Student: Which surface of the target, an HMA domain-containing protein, does this 80-residue minibinder cover?

Target: MAIEVAQVSIENINDAEGLESVMTALKNITGVTAIELDTDRHTALVRYDATRTSIHAFTAAISMVDYVTQPFPIDAPQNPRHHD

Starting binder: SLNMTPEELAEKLERAKRAARSDRALIEIVAELARALGVDTGPEMKGEDESFRDVVEGQIIILRQRAARRAAASGSSSSQ

This is the structural model for those sequences.
């Protein structure tokens, strides 16, 4: 077991749903033991077992979360219409 | 087979989202990707390939959660 800490950027993930998704994605990676999100610095600190995983997996996970949490390009959200 | 760089994985996801017209379609495409990775690597794999399988499976979880939230927000008829 070789516990290390990685700092990875989450610059493009600013909403609560996206941040929750980052936690979910990173927690699903075998070997990750702790995650701290710093929304002010737009970074995630990931504590992990370097014999089981690596920063490449974290980077991939965050890139995919960044992409999947954005609205579809052709279905960009409209202004919410309140009839009130 | 064996390998897919983080960049290639992200690119496949981007293409899938451009082709998909709904969360359900995207979830199906990503689930097929996850199965292909799992079949190619099997339960015996270790190291980086196993981590990428975990990454894709995590995205499926996220996409299903997003789809459920969207369905609840747009089609909610439950009183209570």
């Amino acid at each position: 077991m070789a516990i290390e800490v990685a700092q990875v950027s989450i610059e493009n993930i600013n909403d609560a749903e996206g941040l929750e998704s980052v936690m979910t994605a990173l927690k699903n990676i075998t070997g990750v033991t702790a995650i701290e999100l710093d929304t002010d610095r737009h970074t995630a600190l990931v504590r992990y077992d370097a014999t089981r995983t690596s920063i490449h997996a974290f980077t991939a996970a965050i890139s995919m979360v960044d992409y999947v949490t954005q609205p579809f390009p052709i279905d960009a959200p409209q202004n919410p219409r309140h009839h009130d | 087979s064996l390998n897919m760089t983080p960049e290639e994985l992200a690119e496949k996801l981007e293409r899938a989202k451009r082709a998909a017209r709904s969360d359900r379609a995207l979830i199906e495409i990503v689930a097929e990707l996850a199965r292909a990775l799992g079949v190619d690597t099997g339960p015996e794999m270790k190291g980086e390939d196993e981590s990428f399988r975990d990454v894709v499976e995590g995205q499926i979880i996220i996409l299903r959660q997003r789809a459920a939230r969207r369905a609840a927000a747009s089609g909610s008829s439950s009183s209570q």

Tutor: Mostly a helical face, with the target's Ile29, Ala57, Ala61, Met64, Tyr67 and Val68 offering hydrophobic surface and Glu17 and Glu20 forming an acidic edge. Every structure and effect here comes from comparing computed predictions, not from measurement.

Student: Which way does affinity shift with isoleucine in place of the binder's Leu26, glutamate in place of Gly47 and Gln59, and arginine in place of Glu57?

Tutor: Sharply downward, by prediction, with no reliable pose. Gln59 lies against target Met64 and hydrogen-bonds to the Val65 backbone, where a charge may be costly, but no edit is isolated.

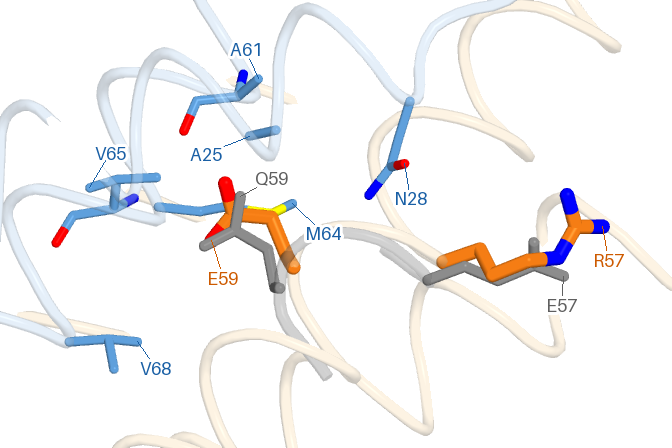
Glutamate replacing Gln59 and arginine replacing Glu57 near target Asn28, Met64 and Val65, with old side chains gray, new ones orange and target residues blue. In every panel, a dashed line is a polar contact in that particular model; only those that persist from model to model count as bonds in the text.

Student: Would leucine in place of Glu14, lysine in place of Arg15, aspartate in place of Glu48 and histidine in place of Val55 help or hurt?

Tutor: Hurt badly, the prediction says, leaving no credible pose. Val55 nestles among target Ile29, Ala57, Ala60 and Ala61, plausibly too tight a space for a polar ring.

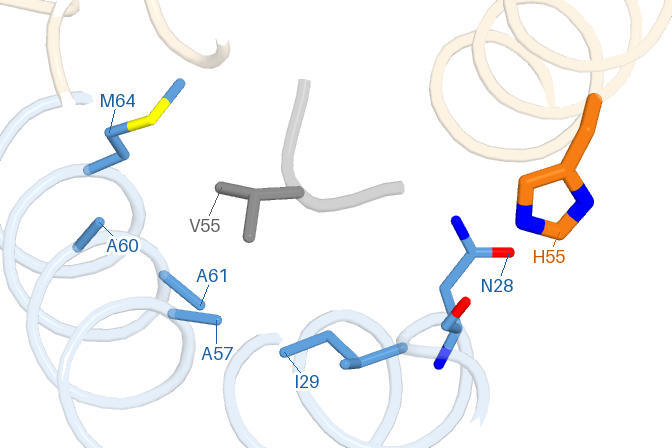
Histidine replacing Val55, overlaid on the earlier pose, near target Ile29, Ala57 and Ala61.

Student: What happens to binding with phenylalanine in place of Ala34?

Tutor: It is predicted to improve, making this the incumbent. Alanine has no steady contact, whereas the ring reaches target Met64, Tyr67 and Val68. The pose shifts and the binder's first helix gives up some packing, but covering that hydrophobic patch apparently outweighs it.

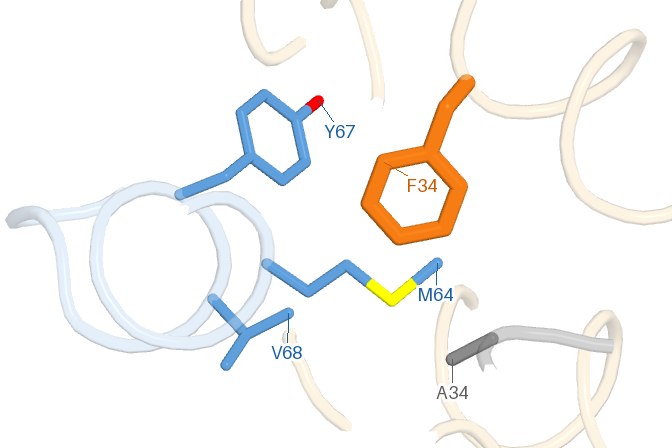
Phenylalanine replacing Ala34, in the new pose, beside target Met64, Tyr67 and Val68.

Student: Where does affinity go with methionine in place of Leu9, leucine in place of Thr41 and tyrosine in place of Arg66?

Tutor: Neither way, by prediction, so the incumbent stays. Tyrosine loses arginine's hydrogen bonds to the target backbone but still rests on Thr69, and Leu41 keeps the contact with target Met64.

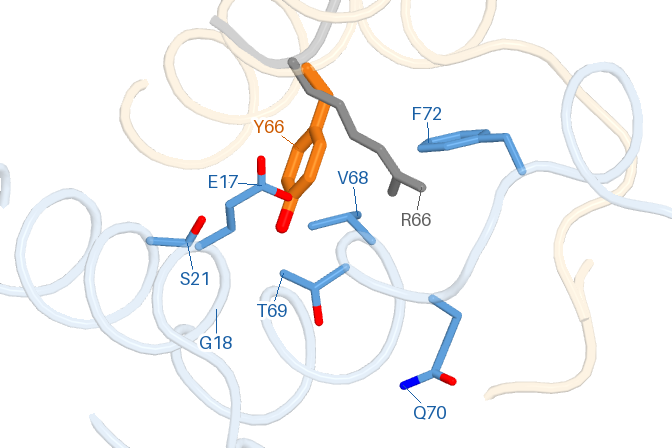
Tyrosine replacing Arg66 near target Val68, Thr69 and Gln70.

Student: Would glutamine in place of Pro6, serine in place of Leu9 and valine in place of Met45 help or hurt?

Tutor: Hurt, in the model. Positions 6 and 9 let go of target Phe72, position 45 leaves target His56 and Ala57, and the pose moves. Lost nonpolar packing is the likely cost.

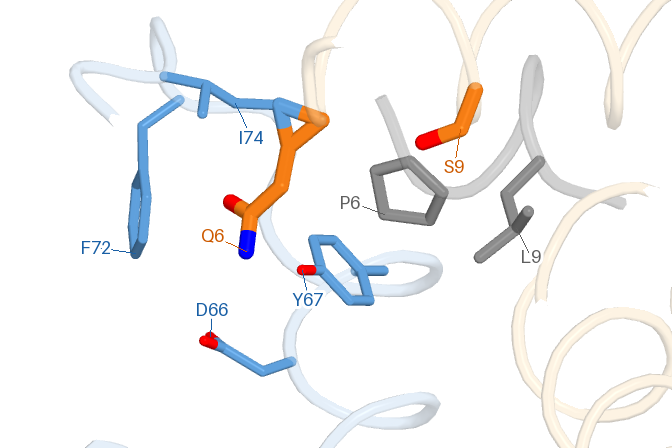
Glutamine replacing Pro6 and serine replacing Leu9, in the new pose, near target Tyr67 and Phe72.

Student: What happens with lysine in place of Leu2, serine in place of Thr41 and glutamate in place of Arg69?

Tutor: Binding probably stays level, and the edits are dropped. Glu69 faces target Glu17 with a like charge, but the binder's Arg66 takes over the salt bridge, perhaps compensating.

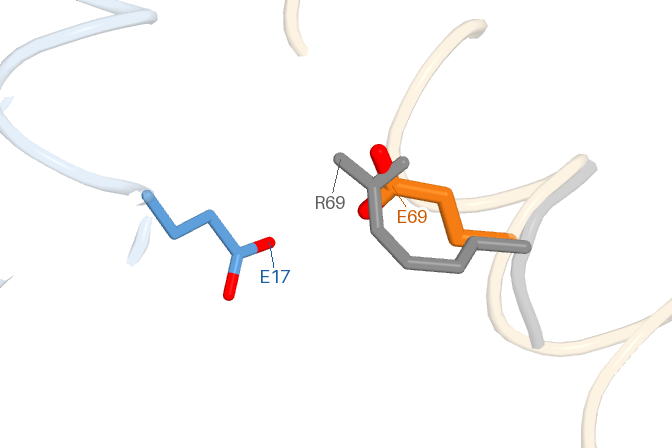
Glutamate replacing Arg69 near target Glu17.

Student: Which way does affinity move with phenylalanine in place of Leu2, lysine in place of Asp54 and aspartate in place of Glu57?

Tutor: It is expected to hold, leaving the incumbent. Lysine loses aspartate's contacts with target Ile29 and Thr30 yet keeps the backbone hydrogen bond to Asn28, so aspartate seems dispensable.

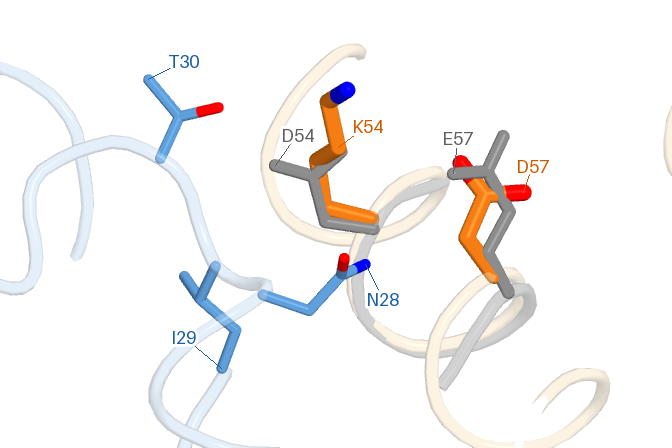
Lysine replacing Asp54 and aspartate replacing Glu57 near target Asn28, Ile29 and Thr30.

Student: Would proline in place of Val55 help or hurt?

Tutor: Hurt greatly, by prediction, and no dependable pose emerges. Proline lacks the amide hydrogen a helix uses, and probably disturbs both the third helix and its fit against target Ile29, Ala57 and Ala61.

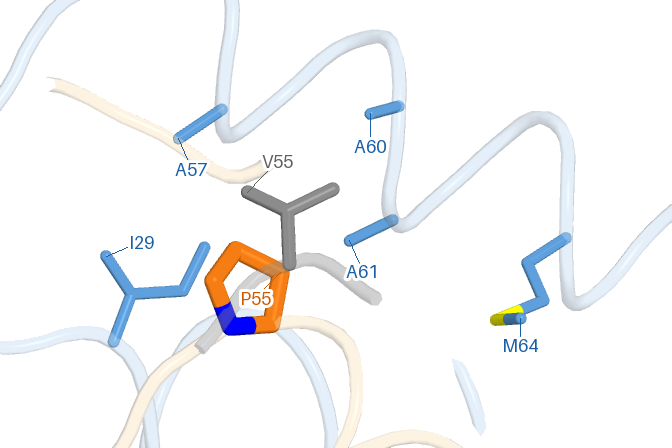
Proline replacing Val55 near target Ile29, Ala57 and Ala61.

Student: What happens with proline in place of Val30, alanine in place of Val39, glutamate in place of Asp40 and threonine in place of Val55?

Tutor: Predicted binding deteriorates steeply. Threonine touches target Ala61 and Met64 but no longer Ile29 or Ala57, while the binder's Phe34 and position 39 both lose target Tyr67. A hydroxyl in a hydrophobic site and a proline within the second helix are both suspects.

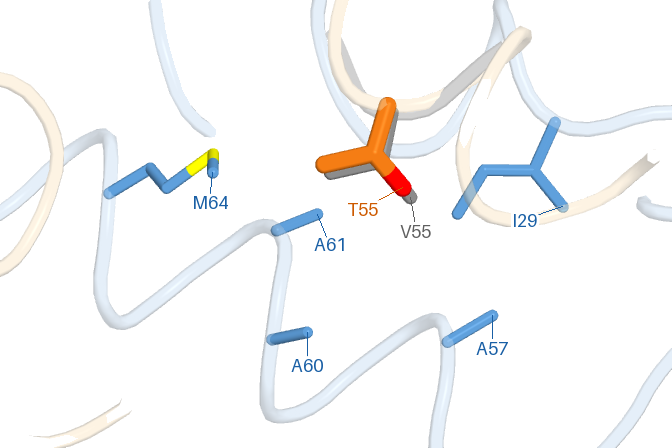
Threonine replacing Val55 near target Ile29, Ala61 and Met64.

Student: Which way does valine in place of Ile62 shift affinity?

Tutor: Neither; the predictions are similar and the incumbent stands. Valine loses target Ala25 but still covers Ser21 and Thr24, which seems sufficient.

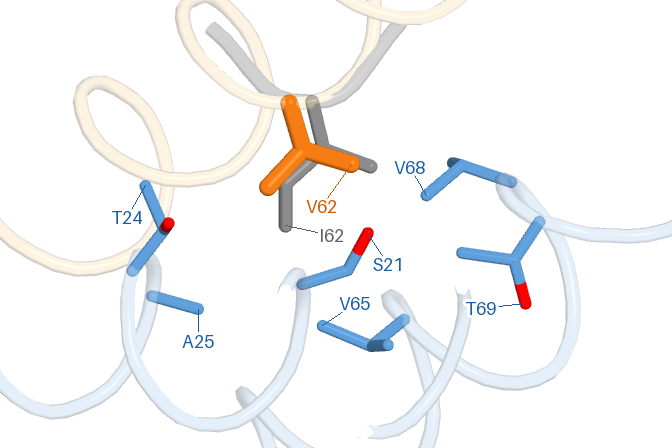
Valine replacing Ile62 near target Ser21, Thr24 and Ala25.

Student: Would valine in place of Met4, glycine in place of Asp40 and leucine in place of Asp54 help or hurt?

Tutor: Hurt severely, the model suggests, with no trustworthy pose. Leucine cannot make aspartate's side-chain hydrogen bond to target Thr30, but the lysine variant also loses it and fares acceptably. The contacts leave this unexplained.

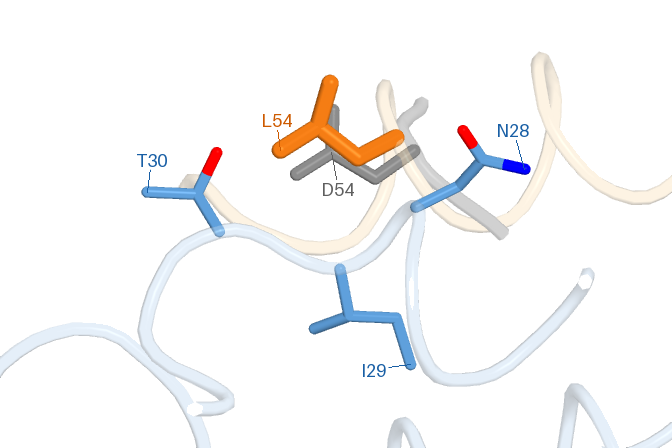
Leucine replacing Asp54 near target Asn28, Ile29 and Thr30.

Student: What happens with glutamate in place of Pro6 and proline in place of both Asp49 and Glu50?

Tutor: Binding probably improves, and this becomes the incumbent. Position 6 loses target Phe72, but a previously detached stretch of loop settles onto the target, Pro49 on His56 and Ala60, Pro50 on Thr53, Ser54, His56 and Ala57. The prolines may stiffen the loop while adding nonpolar surface.

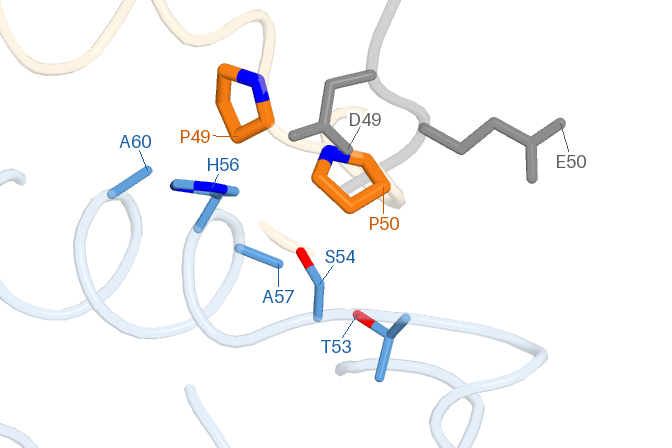
Prolines replacing Asp49 and Glu50, in the new pose, near target Thr53, His56 and Ala60.

Student: Where does affinity go with phenylalanine in place of Met45, proline in place of Glu48 and valine in place of Ile62?

Tutor: Upward, by prediction, and all are kept. Met45 touches target Met64, whereas phenylalanine also spans Ala60 and Tyr67, and the loop gains backbone hydrogen bonds to target His56 and Tyr67. Pro48 only grazes the target. Since valine alone made little difference, the loop edits are the likelier cause.

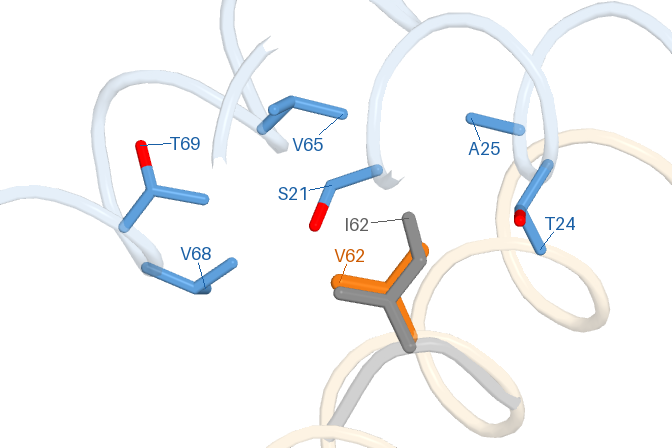
Valine replacing Ile62 beside target Ser21, Thr24 and Ala25.

Student: Would asparagine in place of Gln59, glutamate in place of Ile61 and lysine in place of Gln65 help or hurt?

Tutor: Neither, really, in the prediction, so nothing is adopted. Asparagine preserves glutamine's packing on target Met64 and Val65, Glu61 stays against target Thr24, and Lys65 adds a hydrogen bond to it without evident benefit.

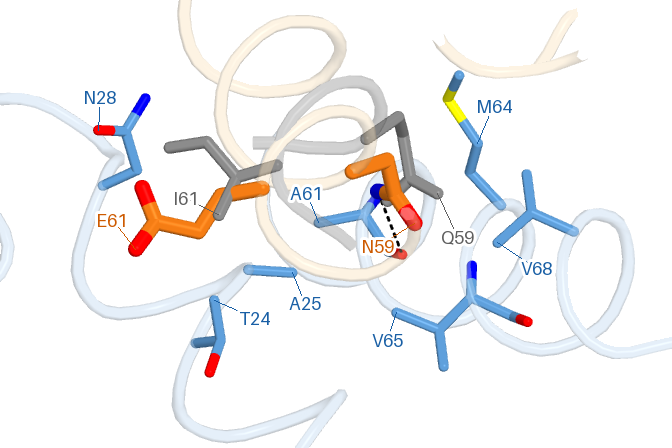
Asparagine replacing Gln59 and glutamate replacing Ile61 near target Thr24, Met64 and Val65.

Student: What happens with lysine in place of Pro49, glutamate in place of Gln59 and methionine in place of Arg66?

Tutor: Predicted binding deteriorates drastically, with no convincing pose. Unlike an amide, glutamate cannot donate a hydrogen bond to the target's backbone carbonyls, which fits both poor variants carrying it. However, Pro49's packing on target His56 and Arg66's salt bridge to target Glu17 are also removed.

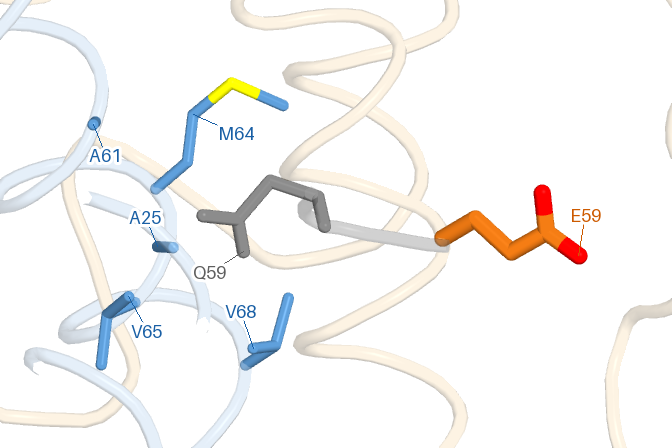
Glutamate replacing Gln59, overlaid on the earlier pose, near target Ala61, Met64 and Val65.

Student: Which way does affinity shift with leucine in place of Glu6, isoleucine in place of Leu37 and glutamate in place of Arg69?

Tutor: Far downward, by prediction. Leu6 and Ile37 gain target contacts, but Phe34 loses target Val68 and Phe45 loses target Tyr67. Glu69 trades a salt bridge with target Glu20 for a like charge near Glu17, though it was tolerated earlier, so repulsion alone is an incomplete explanation.

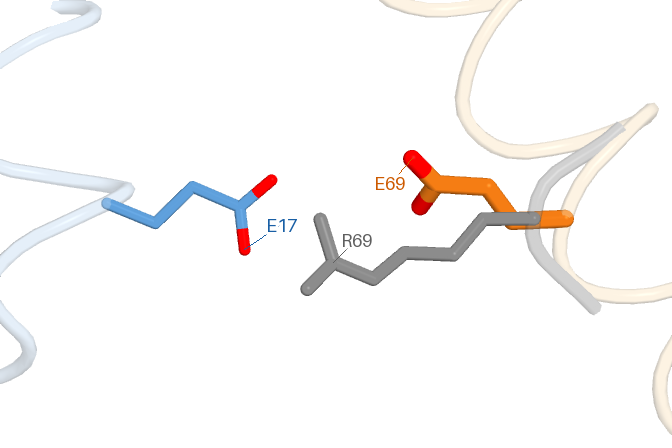
Glutamate replacing Arg69, in the new pose, near target Glu17.

Student: Would proline in place of Thr41, glutamate in place of Gly47 and Ile61, and lysine in place of Gln65 help or hurt?

Tutor: Help, the model predicts, giving a new incumbent. Pro41 eases off target Tyr67, Glu47 keeps the backbone hydrogen bond to target His56, and Lys65 hydrogen-bonds to target Thr24. Phe45 also reaches target Ser63, and Val62 reaches target Ala25. Glu61 and Lys65 brought no gain alongside Asn59, so the loop edits may matter, but credit is uncertain.

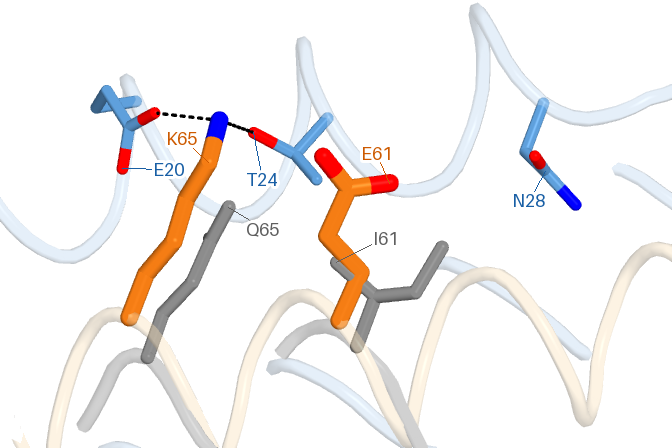
Glutamate replacing Ile61 and lysine replacing Gln65 near target Glu20, Thr24 and Asn28.

Student: Which design comes out best overall?

Tutor: That one, with a confidently modelled interface and predicted binding far better than at the start.

Final binder: SLNMTEEELAEKLERAKRAARSDRALIEIVAELFRALGVDPGPEFKEPPPSFRDVVEGQIEVLRKRAARRAAASGSSSSQ

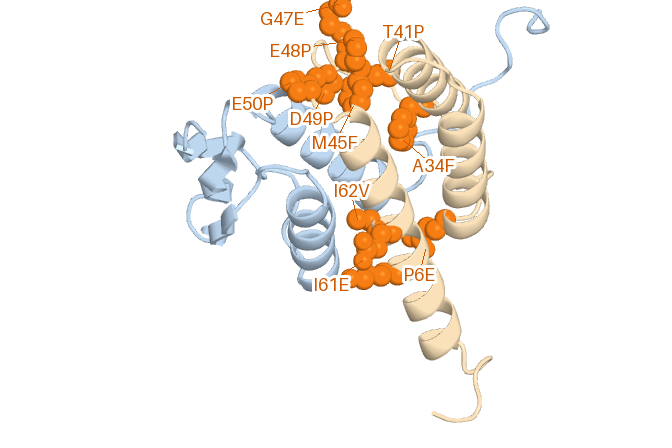
The final complex, target pale blue and binder pale orange, with side chains that differ from the start as orange spheres.

Student: What does this target want from a binder?

Tutor: The predictions favor aromatic rings at binder positions 34 and 45 over target Met64 and Tyr67, and a proline-rich loop at 48 to 50 beside target His56. On the third helix they favor valine at 55 against target Ile29, Ala57 and Ala61, a neutral amide at 59, and valine or isoleucine at 62. Arginines at 66 and 69 complement target Glu17 and Glu20, although each can be replaced in some settings. They disfavor proline at 55 and, less certainly because other edits came along, polar residues at 55, glutamate at 59 and leucine at 54.